User: The target is a DUF1643 domain-containing protein from Hyphomicrobiales, possibly just one domain of it.

Target sequence: MTDMMMSKGAIFSPCEKYRYLLWRIWDQSKPLLMMVMMNPSTADAEANDPTVERCQRRASQNGYGGLVVLNSMAYRSTDPSVLDDMPSGERFGPDNADYLTRALDLAAAGAADVVCGWGEPGHRLAPYAWFSTQASRRKVTLWCLGKNRSGAPKHPLYVPYSKALEWLAGTNKWEAGEPVARAKT

Starting minibinder sequence: MDIEEYFRRASEEARAALNKLSEEDQELIQEVLEQGGYSLSELVSLWASSPPGERPERIRALLR

A model of the two together, with the target as the first chain:
Amino acid sequence: MTDMMMSKGAIFSPCEKYRYLLWRIWDQSKPLLMMVMMNPSTADAEANDPTVERCQRRASQNGYGGLVVLNSMAYRSTDPSVLDDMPSGERFGPDNADYLTRALDLAAAGAADVVCGWGEPGHRLAPYAWFSTQASRRKVTLWCLGKNRSGAPKHPLYVPYSKALEWLAGTNKWEAGEPVARAKT
Amino acid sequence: MDIEEYFRRASEEARAALNKLSEEDQELIQEVLEQGGYSLSELVSLWASSPPGERPERIRALLR
Repeated sequence: MTDMMMSKGAIFSPCEKYRYLLWRIWDQSKPLLMMVMMNPSTADAEANDPTVERCQRRASQNGYGGLVVLNSMAYRSTDPSVLDDMPSGERFGPDNADYLTRALDLAAAGAADVVCGWGEPGHRLAPYAWFSTQASRRKVTLWCLGKNRSGAPKHPLYVPYSKALEWLAGTNKWEAGEPVARAKT
Repeated sequence: MDIEEYFRRASEEARAALNKLSEEDQELIQEVLEQGGYSLSELVSLWASSPPGERPERIRALLR
């Protein structure tokens, strides 16, 4: 008997310029890994791209039962330099904030860990302060897989699956606790 | 849980609340939404929690 994905999909804007959410669920009894990347590339409801594939394997190997991918900017592009020339609201996406805050609500309920991996360009272009504030208001820790020298959270493509999550923002460091996936009883 | 329903409901609820407003008020909220930094849910909540006579001005104060 072959194991099957329990649920997968993606949510795009009606104009299809934005992808607000992508998910792959294989075990509903386990928490979700919520990855916040820079912006969507080619993955959709059916197909992974290399980044989504790596995040899915990371989630599976680290005690998660599903992957949810969100983005600090929801504009779809395989060329991230296009975002440099866009107004900040346009690259962010008109509905993106609602998806991001809904993800934080799940983390606040103990159902997910939020891990940021938007890299140098995402750190420069995205409204990180806003997102950090939203997490803080919910007492949710934003995690990362390490930081570049600039303080930007590393992109997951280049980080070993065994890397332990590091505190990035949201809660203060002393109140962060542990990721939900590690806090099992 | 149904991930699609969970996330889509938030977006749908916020849009439904916006659609109940006059066309003029929708355009004002849309302008703030397009500049970024606020969710539609936050804007419709601010609108609903504001005294009726102050609603457009409180939203307009968010414009850069």

How does this 64-residue design sit?

Reply: All structures and binding effects here are computed, not measured. The binder's first helix lies across target Ile11, Leu21, Trp23, Ile25 and the helix bearing Tyr99, Arg102 and Leu106. Further along, a binder loop and the start of the third helix meet target Trp130, Ala97 and Asp98.

User: What about binder Arg8Pro with Leu40Met? Arg8, in the first helix, rests on target Ile11, and Leu40, in the third, hydrogen-bonds through its backbone to target Asp98.

Reply: This mutant scores far below the starting design. It has no reliable predicted placement. Proline may disrupt the helix, but the paired replacements cannot be judged separately.

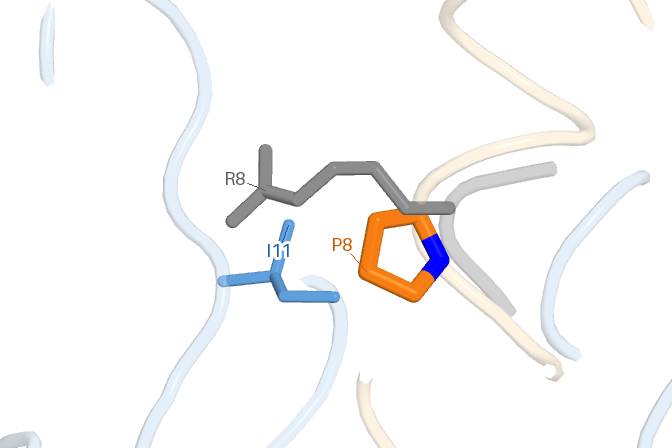
Binder Arg8Pro beside target Ile11, with the old side chain gray, the new one orange and target residues blue. Dashes in these pictures mark polar contacts in a single prediction; the text counts only contacts that most of the models share.

User: And binder Gly37Phe? This loop glycine makes a backbone hydrogen bond to target Trp130.

Reply: Predicted affinity rises, making this the current lead. Phe37 keeps that bond and settles against target Ser88, Phe92, Pro127 and Trp130. Its ring probably covers a largely nonpolar patch that glycine leaves exposed.

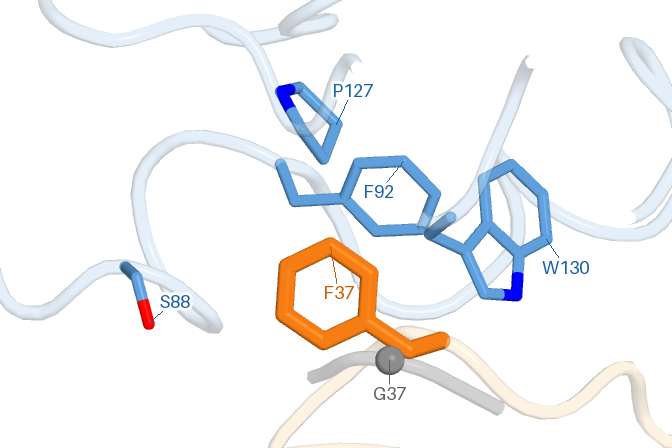
Binder Gly37Phe with target Ser88, Phe92, Pro127 and Trp130.

User: Binder Leu33, in the second helix, leans on target Pro94. What does Leu33Tyr do?

Reply: It ranks worse than the current lead. Tyr33 still meets Pro94 and hydrogen-bonds to the target backbone at Gly93, Pro94 and Asp95. Binder Glu4 also reaches target Ile11, and binder Glu42 forms a salt bridge with target Arg137. However, binder Phe37 loses its packing against target Ser88, Phe92 and Trp130, which may outweigh those gains.

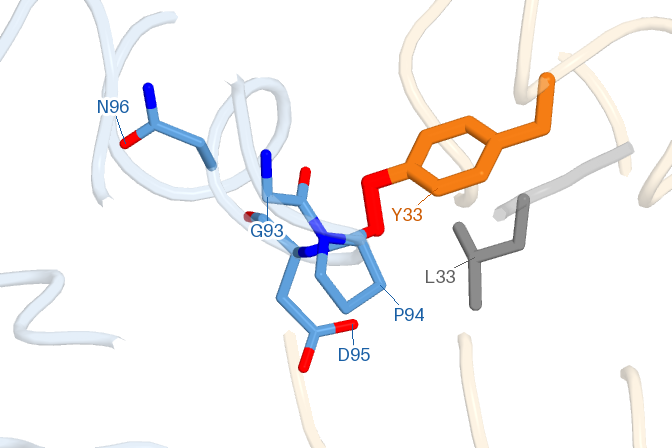
Binder Leu33Tyr with target Gly93, Pro94, Asp95 and Asn96.

User: Suppose binder Leu33Val comes with Ser39Thr. Leu33 touches target Pro94, and Ser39, in the loop, touches target Ala97 and Asp98.

Reply: Predicted affinity falls sharply relative to the current lead. Both new residues keep those partners, but binder Phe37 parts from target Ser88 and Phe92. Either branched side chain might shift the loop.

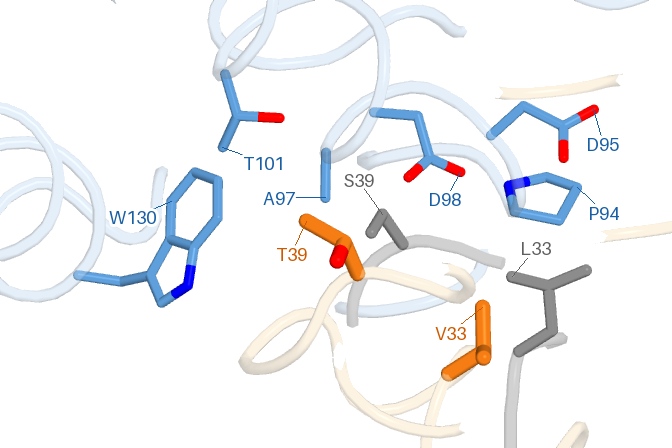
Binder Ser39Thr and Leu33Val with target Pro94, Asp95, Ala97, Asp98, Thr101 and Trp130.

User: How about binder Arg9Tyr, in the first helix? Arg9 has no lasting contact with the target.

Reply: The mutant scores far below the current lead. Tyr9 finds no steady partner either, while the distant binder Phe37 loses target Ser88 and Phe92. The local contacts do not explain this.

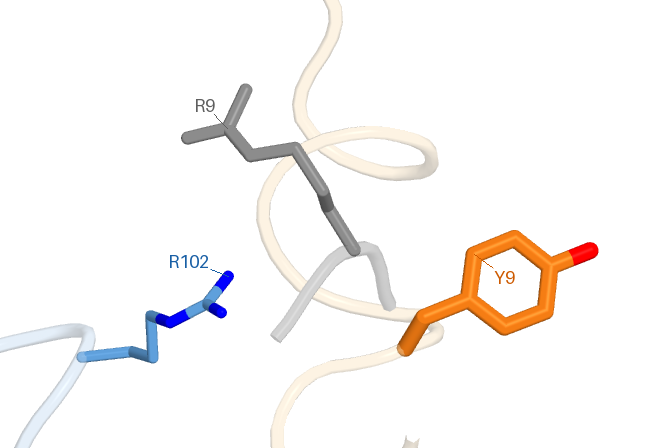
Binder Arg9Tyr near target Arg102.

User: What happens with binder Ala10Gln and Glu34Arg? Ala10, in the first helix, sits against target Arg102, and Glu34, in the second, grazes target Gly89 and Glu90.

Reply: The pair ranks better, and both replacements join Phe37 in the current lead. Gln10 stays against target Arg102 and adds a hydrogen bond to it, while Arg34 only skims Gly89 and Glu90. The new bond could help, as could a positive charge near target Glu90, so neither replacement gets sole credit.

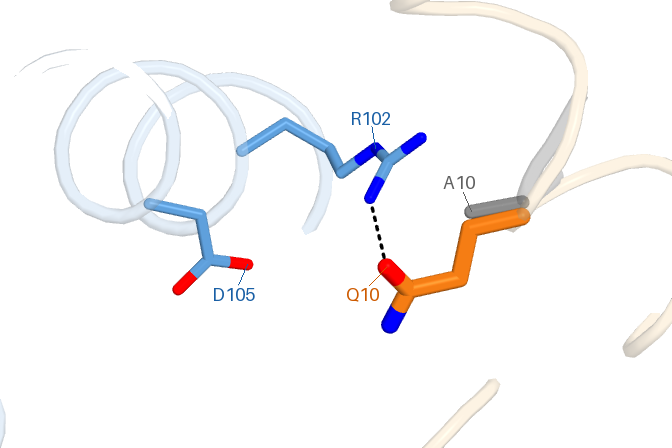
Binder Ala10Gln with target Arg102 and Asp105.

User: Binder Phe7, in the first helix, nestles among target Leu21, Tyr99, Arg102 and Ala103. How does Phe7Leu fare?

Reply: It is predicted to destabilize the complex greatly compared with the current lead. No dependable binding arrangement emerges. Leucine is also hydrophobic, but probably cannot fill this pocket as the larger, flat ring does.

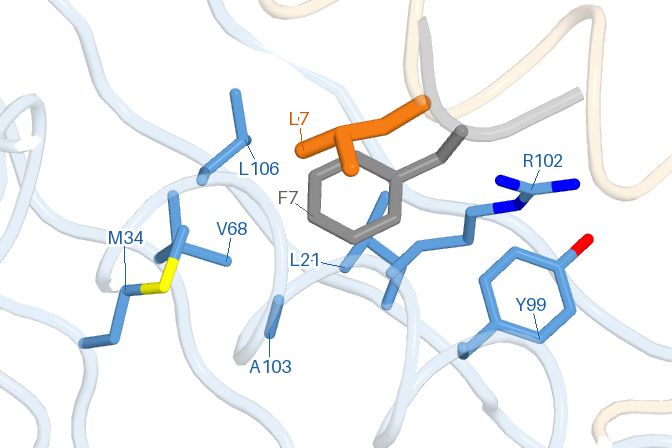
Binder Phe7Leu with target Leu21, Met34, Val68, Tyr99, Arg102, Ala103 and Leu106.

User: What about binder Arg9Trp, with Arg9 now just brushing target Arg102?

Reply: Predicted affinity falls far below that of the current lead. Trp9 holds no steady contact, and binder Phe37 again leaves target Ser88 and Phe92. The effect seems indirect, as with tyrosine.

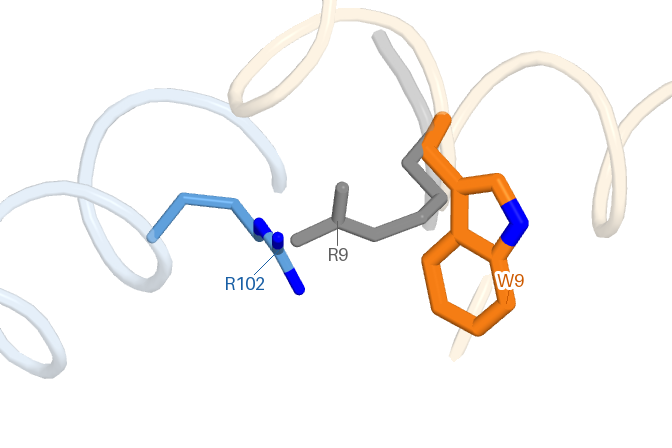
Binder Arg9Trp near target Arg102.

User: And binder Phe7Pro with Arg8Glu? Phe7 occupies the pocket by target Leu21 and Tyr99, and Arg8 lies on target Ile11.

Reply: Together they rank far worse than the current lead, and the binder's position becomes uncertain. Proline removes the ring and may kink the helix, while glutamate reverses a charge. Either could be responsible.

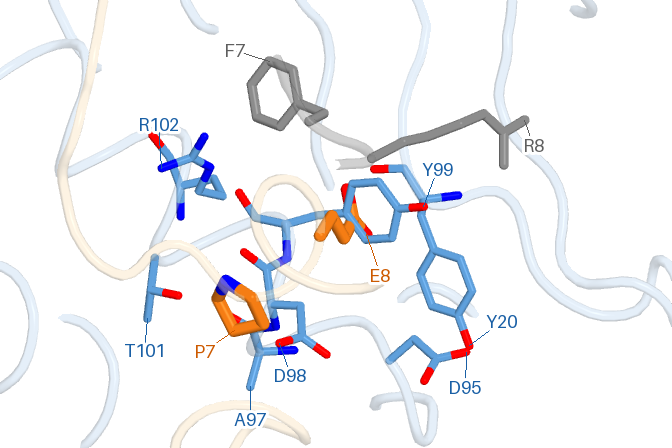
Binder Phe7Pro and Arg8Glu, laid onto the earlier design's pose, with target Tyr20, Asp95, Ala97, Asp98, Tyr99, Thr101 and Arg102.

User: What does binder Arg9Leu do to the position that skims target Arg102?

Reply: It is expected to hurt considerably against the current lead. Leu9 has no steady target partner, and binder Phe37 loses target Ser88. Tyrosine, tryptophan and leucine all trade a charge for a more hydrophobic side chain, so arginine may support the binder's own structure, though the contacts leave the cause open.

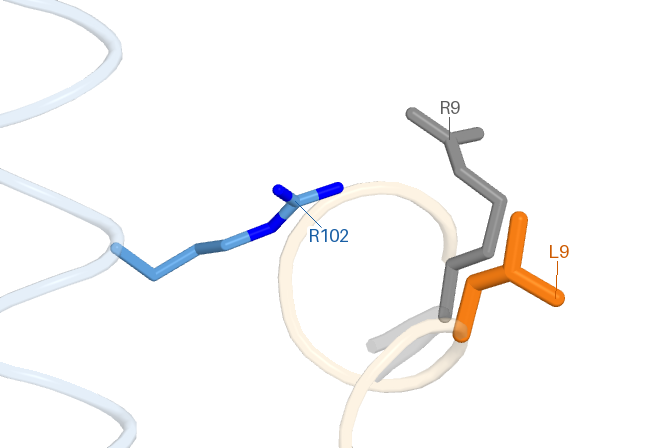
Binder Arg9Leu near target Arg102.

User: How does binder Arg8Tyr do alone, replacing the arginine against target Ile11?

Reply: It scores far below the current lead, with no trustworthy placement on the target. Changing this position is thus enough for a large predicted loss. Arginine's flexible stem and charged tip may suit the site in a way that tyrosine, proline and glutamate do not.

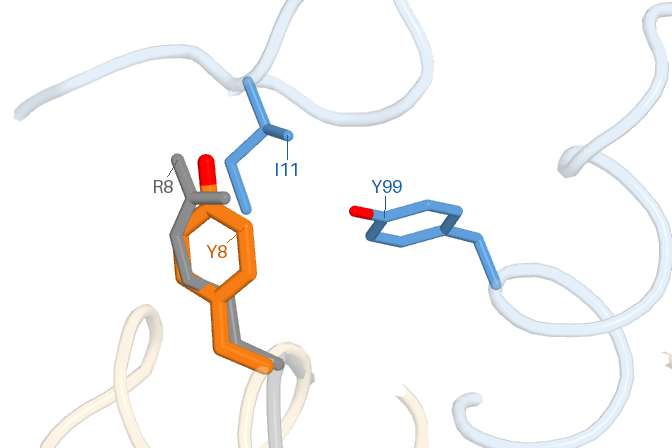
Binder Arg8Tyr with target Ile11 and Tyr99.

User: Consider binder Leu33Ala with Phe37Glu. Leu33 now only grazes target Pro94, while Phe37 lies against target Ser88, Phe92, Pro127 and Trp130.

Reply: Predicted affinity falls steeply from the current lead. Ala33 has no steady contact, and Glu37 keeps only the backbone bond to target Trp130, although binder Ser11 regains target Tyr99. Swapping a ring for a charge on a nonpolar patch is a plausible cause, but alanine may contribute.

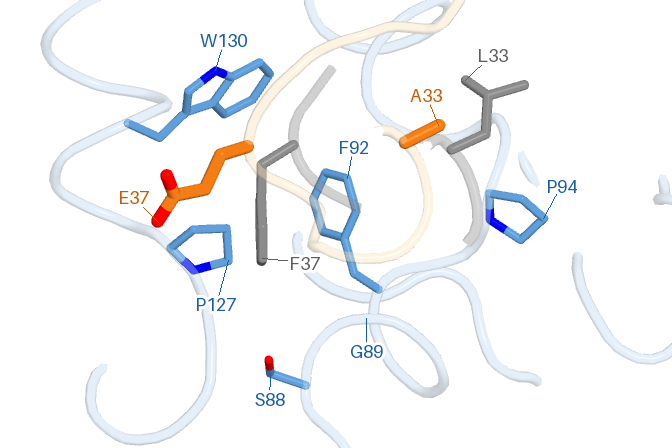
Binder Phe37Glu and Leu33Ala with target Ser88, Gly89, Phe92, Pro94, Pro127 and Trp130.

User: What about binder Ser11Gln, in the first helix? In the current lead, Ser11 makes no consistent target contact.

Reply: This mutant scores above the current lead and takes its place. Gln11 hydrogen-bonds to target Asp95 and rests against target Asp98. The longer side chain probably bridges a gap that serine cannot, offering an amide to an acidic surface.

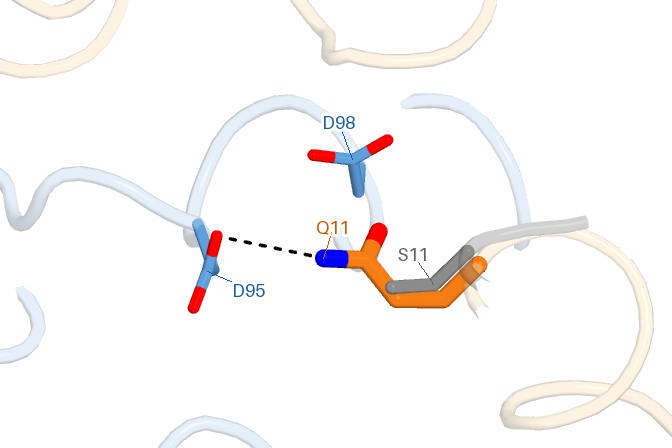
Binder Ser11Gln with target Asp95 and Asp98.

User: And binder Tyr6Lys with Phe7Tyr? Tyr6, in the first helix, lies against target Arg102 and Leu106 and hydrogen-bonds with both, while Phe7 fills the neighboring pocket.

Reply: The pair is predicted to destabilize the complex severely relative to the current lead. The binder has no convincing placement. Lys6 puts a positive charge near target Arg102, and Tyr7 brings a hydroxyl to a mostly nonpolar pocket. Either may be costly.

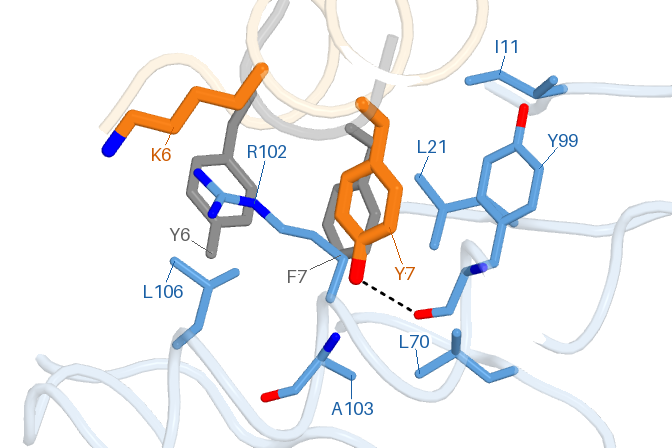
Binder Phe7Tyr and Tyr6Lys with target Ile11, Leu21, Leu70, Tyr99, Arg102, Ala103 and Leu106.

User: How does binder Phe7Leu fare with Gln11 present? Phe7 still touches target Leu21, Tyr99, Arg102 and Ala103.

Reply: It ranks far worse than the current lead, again without a reliable arrangement. The added polar contact apparently cannot make up for the missing ring.

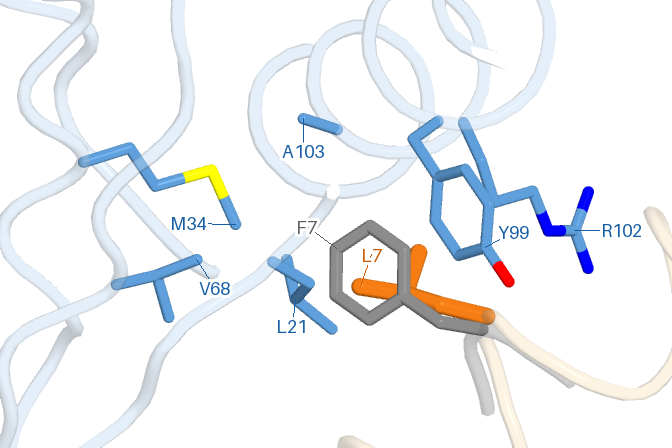
Binder Phe7Leu with target Leu21, Met34, Val68, Tyr99, Arg102 and Ala103.

User: Which design comes out best overall?

Reply: The one carrying Ala10Gln, Ser11Gln, Glu34Arg and Gly37Phe. It scores far above the starting design, with a confidently predicted interface.

Final sequence: MDIEEYFRRQQEEARAALNKLSEEDQELIQEVLRQGFYSLSELVSLWASSPPGERPERIRALLR

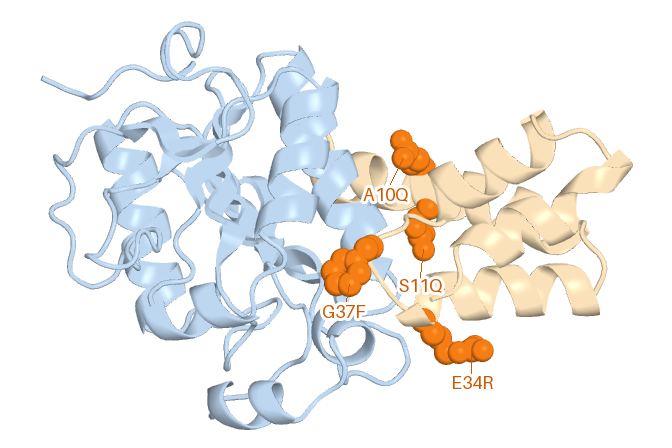
The whole final complex, with the target pale blue, the binder pale orange and side chains that differ from the start as orange spheres.

User: What does this target want from a binder?

Reply: The predictions favor two phenylalanine anchors: binder Phe7 among target Leu21, Tyr99, Arg102 and Ala103, and binder Phe37 against target Ser88, Phe92, Pro127 and Trp130. Beside the first, they favor keeping binder Tyr6 on target Arg102 and Leu106, and binder Arg8 on target Ile11.

Between the anchors, long polar side chains appear to suit: binder Gln11 for target Asp95 and, with its benefit inseparable from that of Arg34, binder Gln10 for target Arg102. The backbone of binder Leu40 and Ser41 also holds target Asp98.

The predictions argue against shrinking binder Phe7, replacing Arg8, or making Arg9 hydrophobic, despite its scant contact. They also disfavor changes around binder Leu33 and the loop that unseat Phe37, even when new hydrogen bonds form.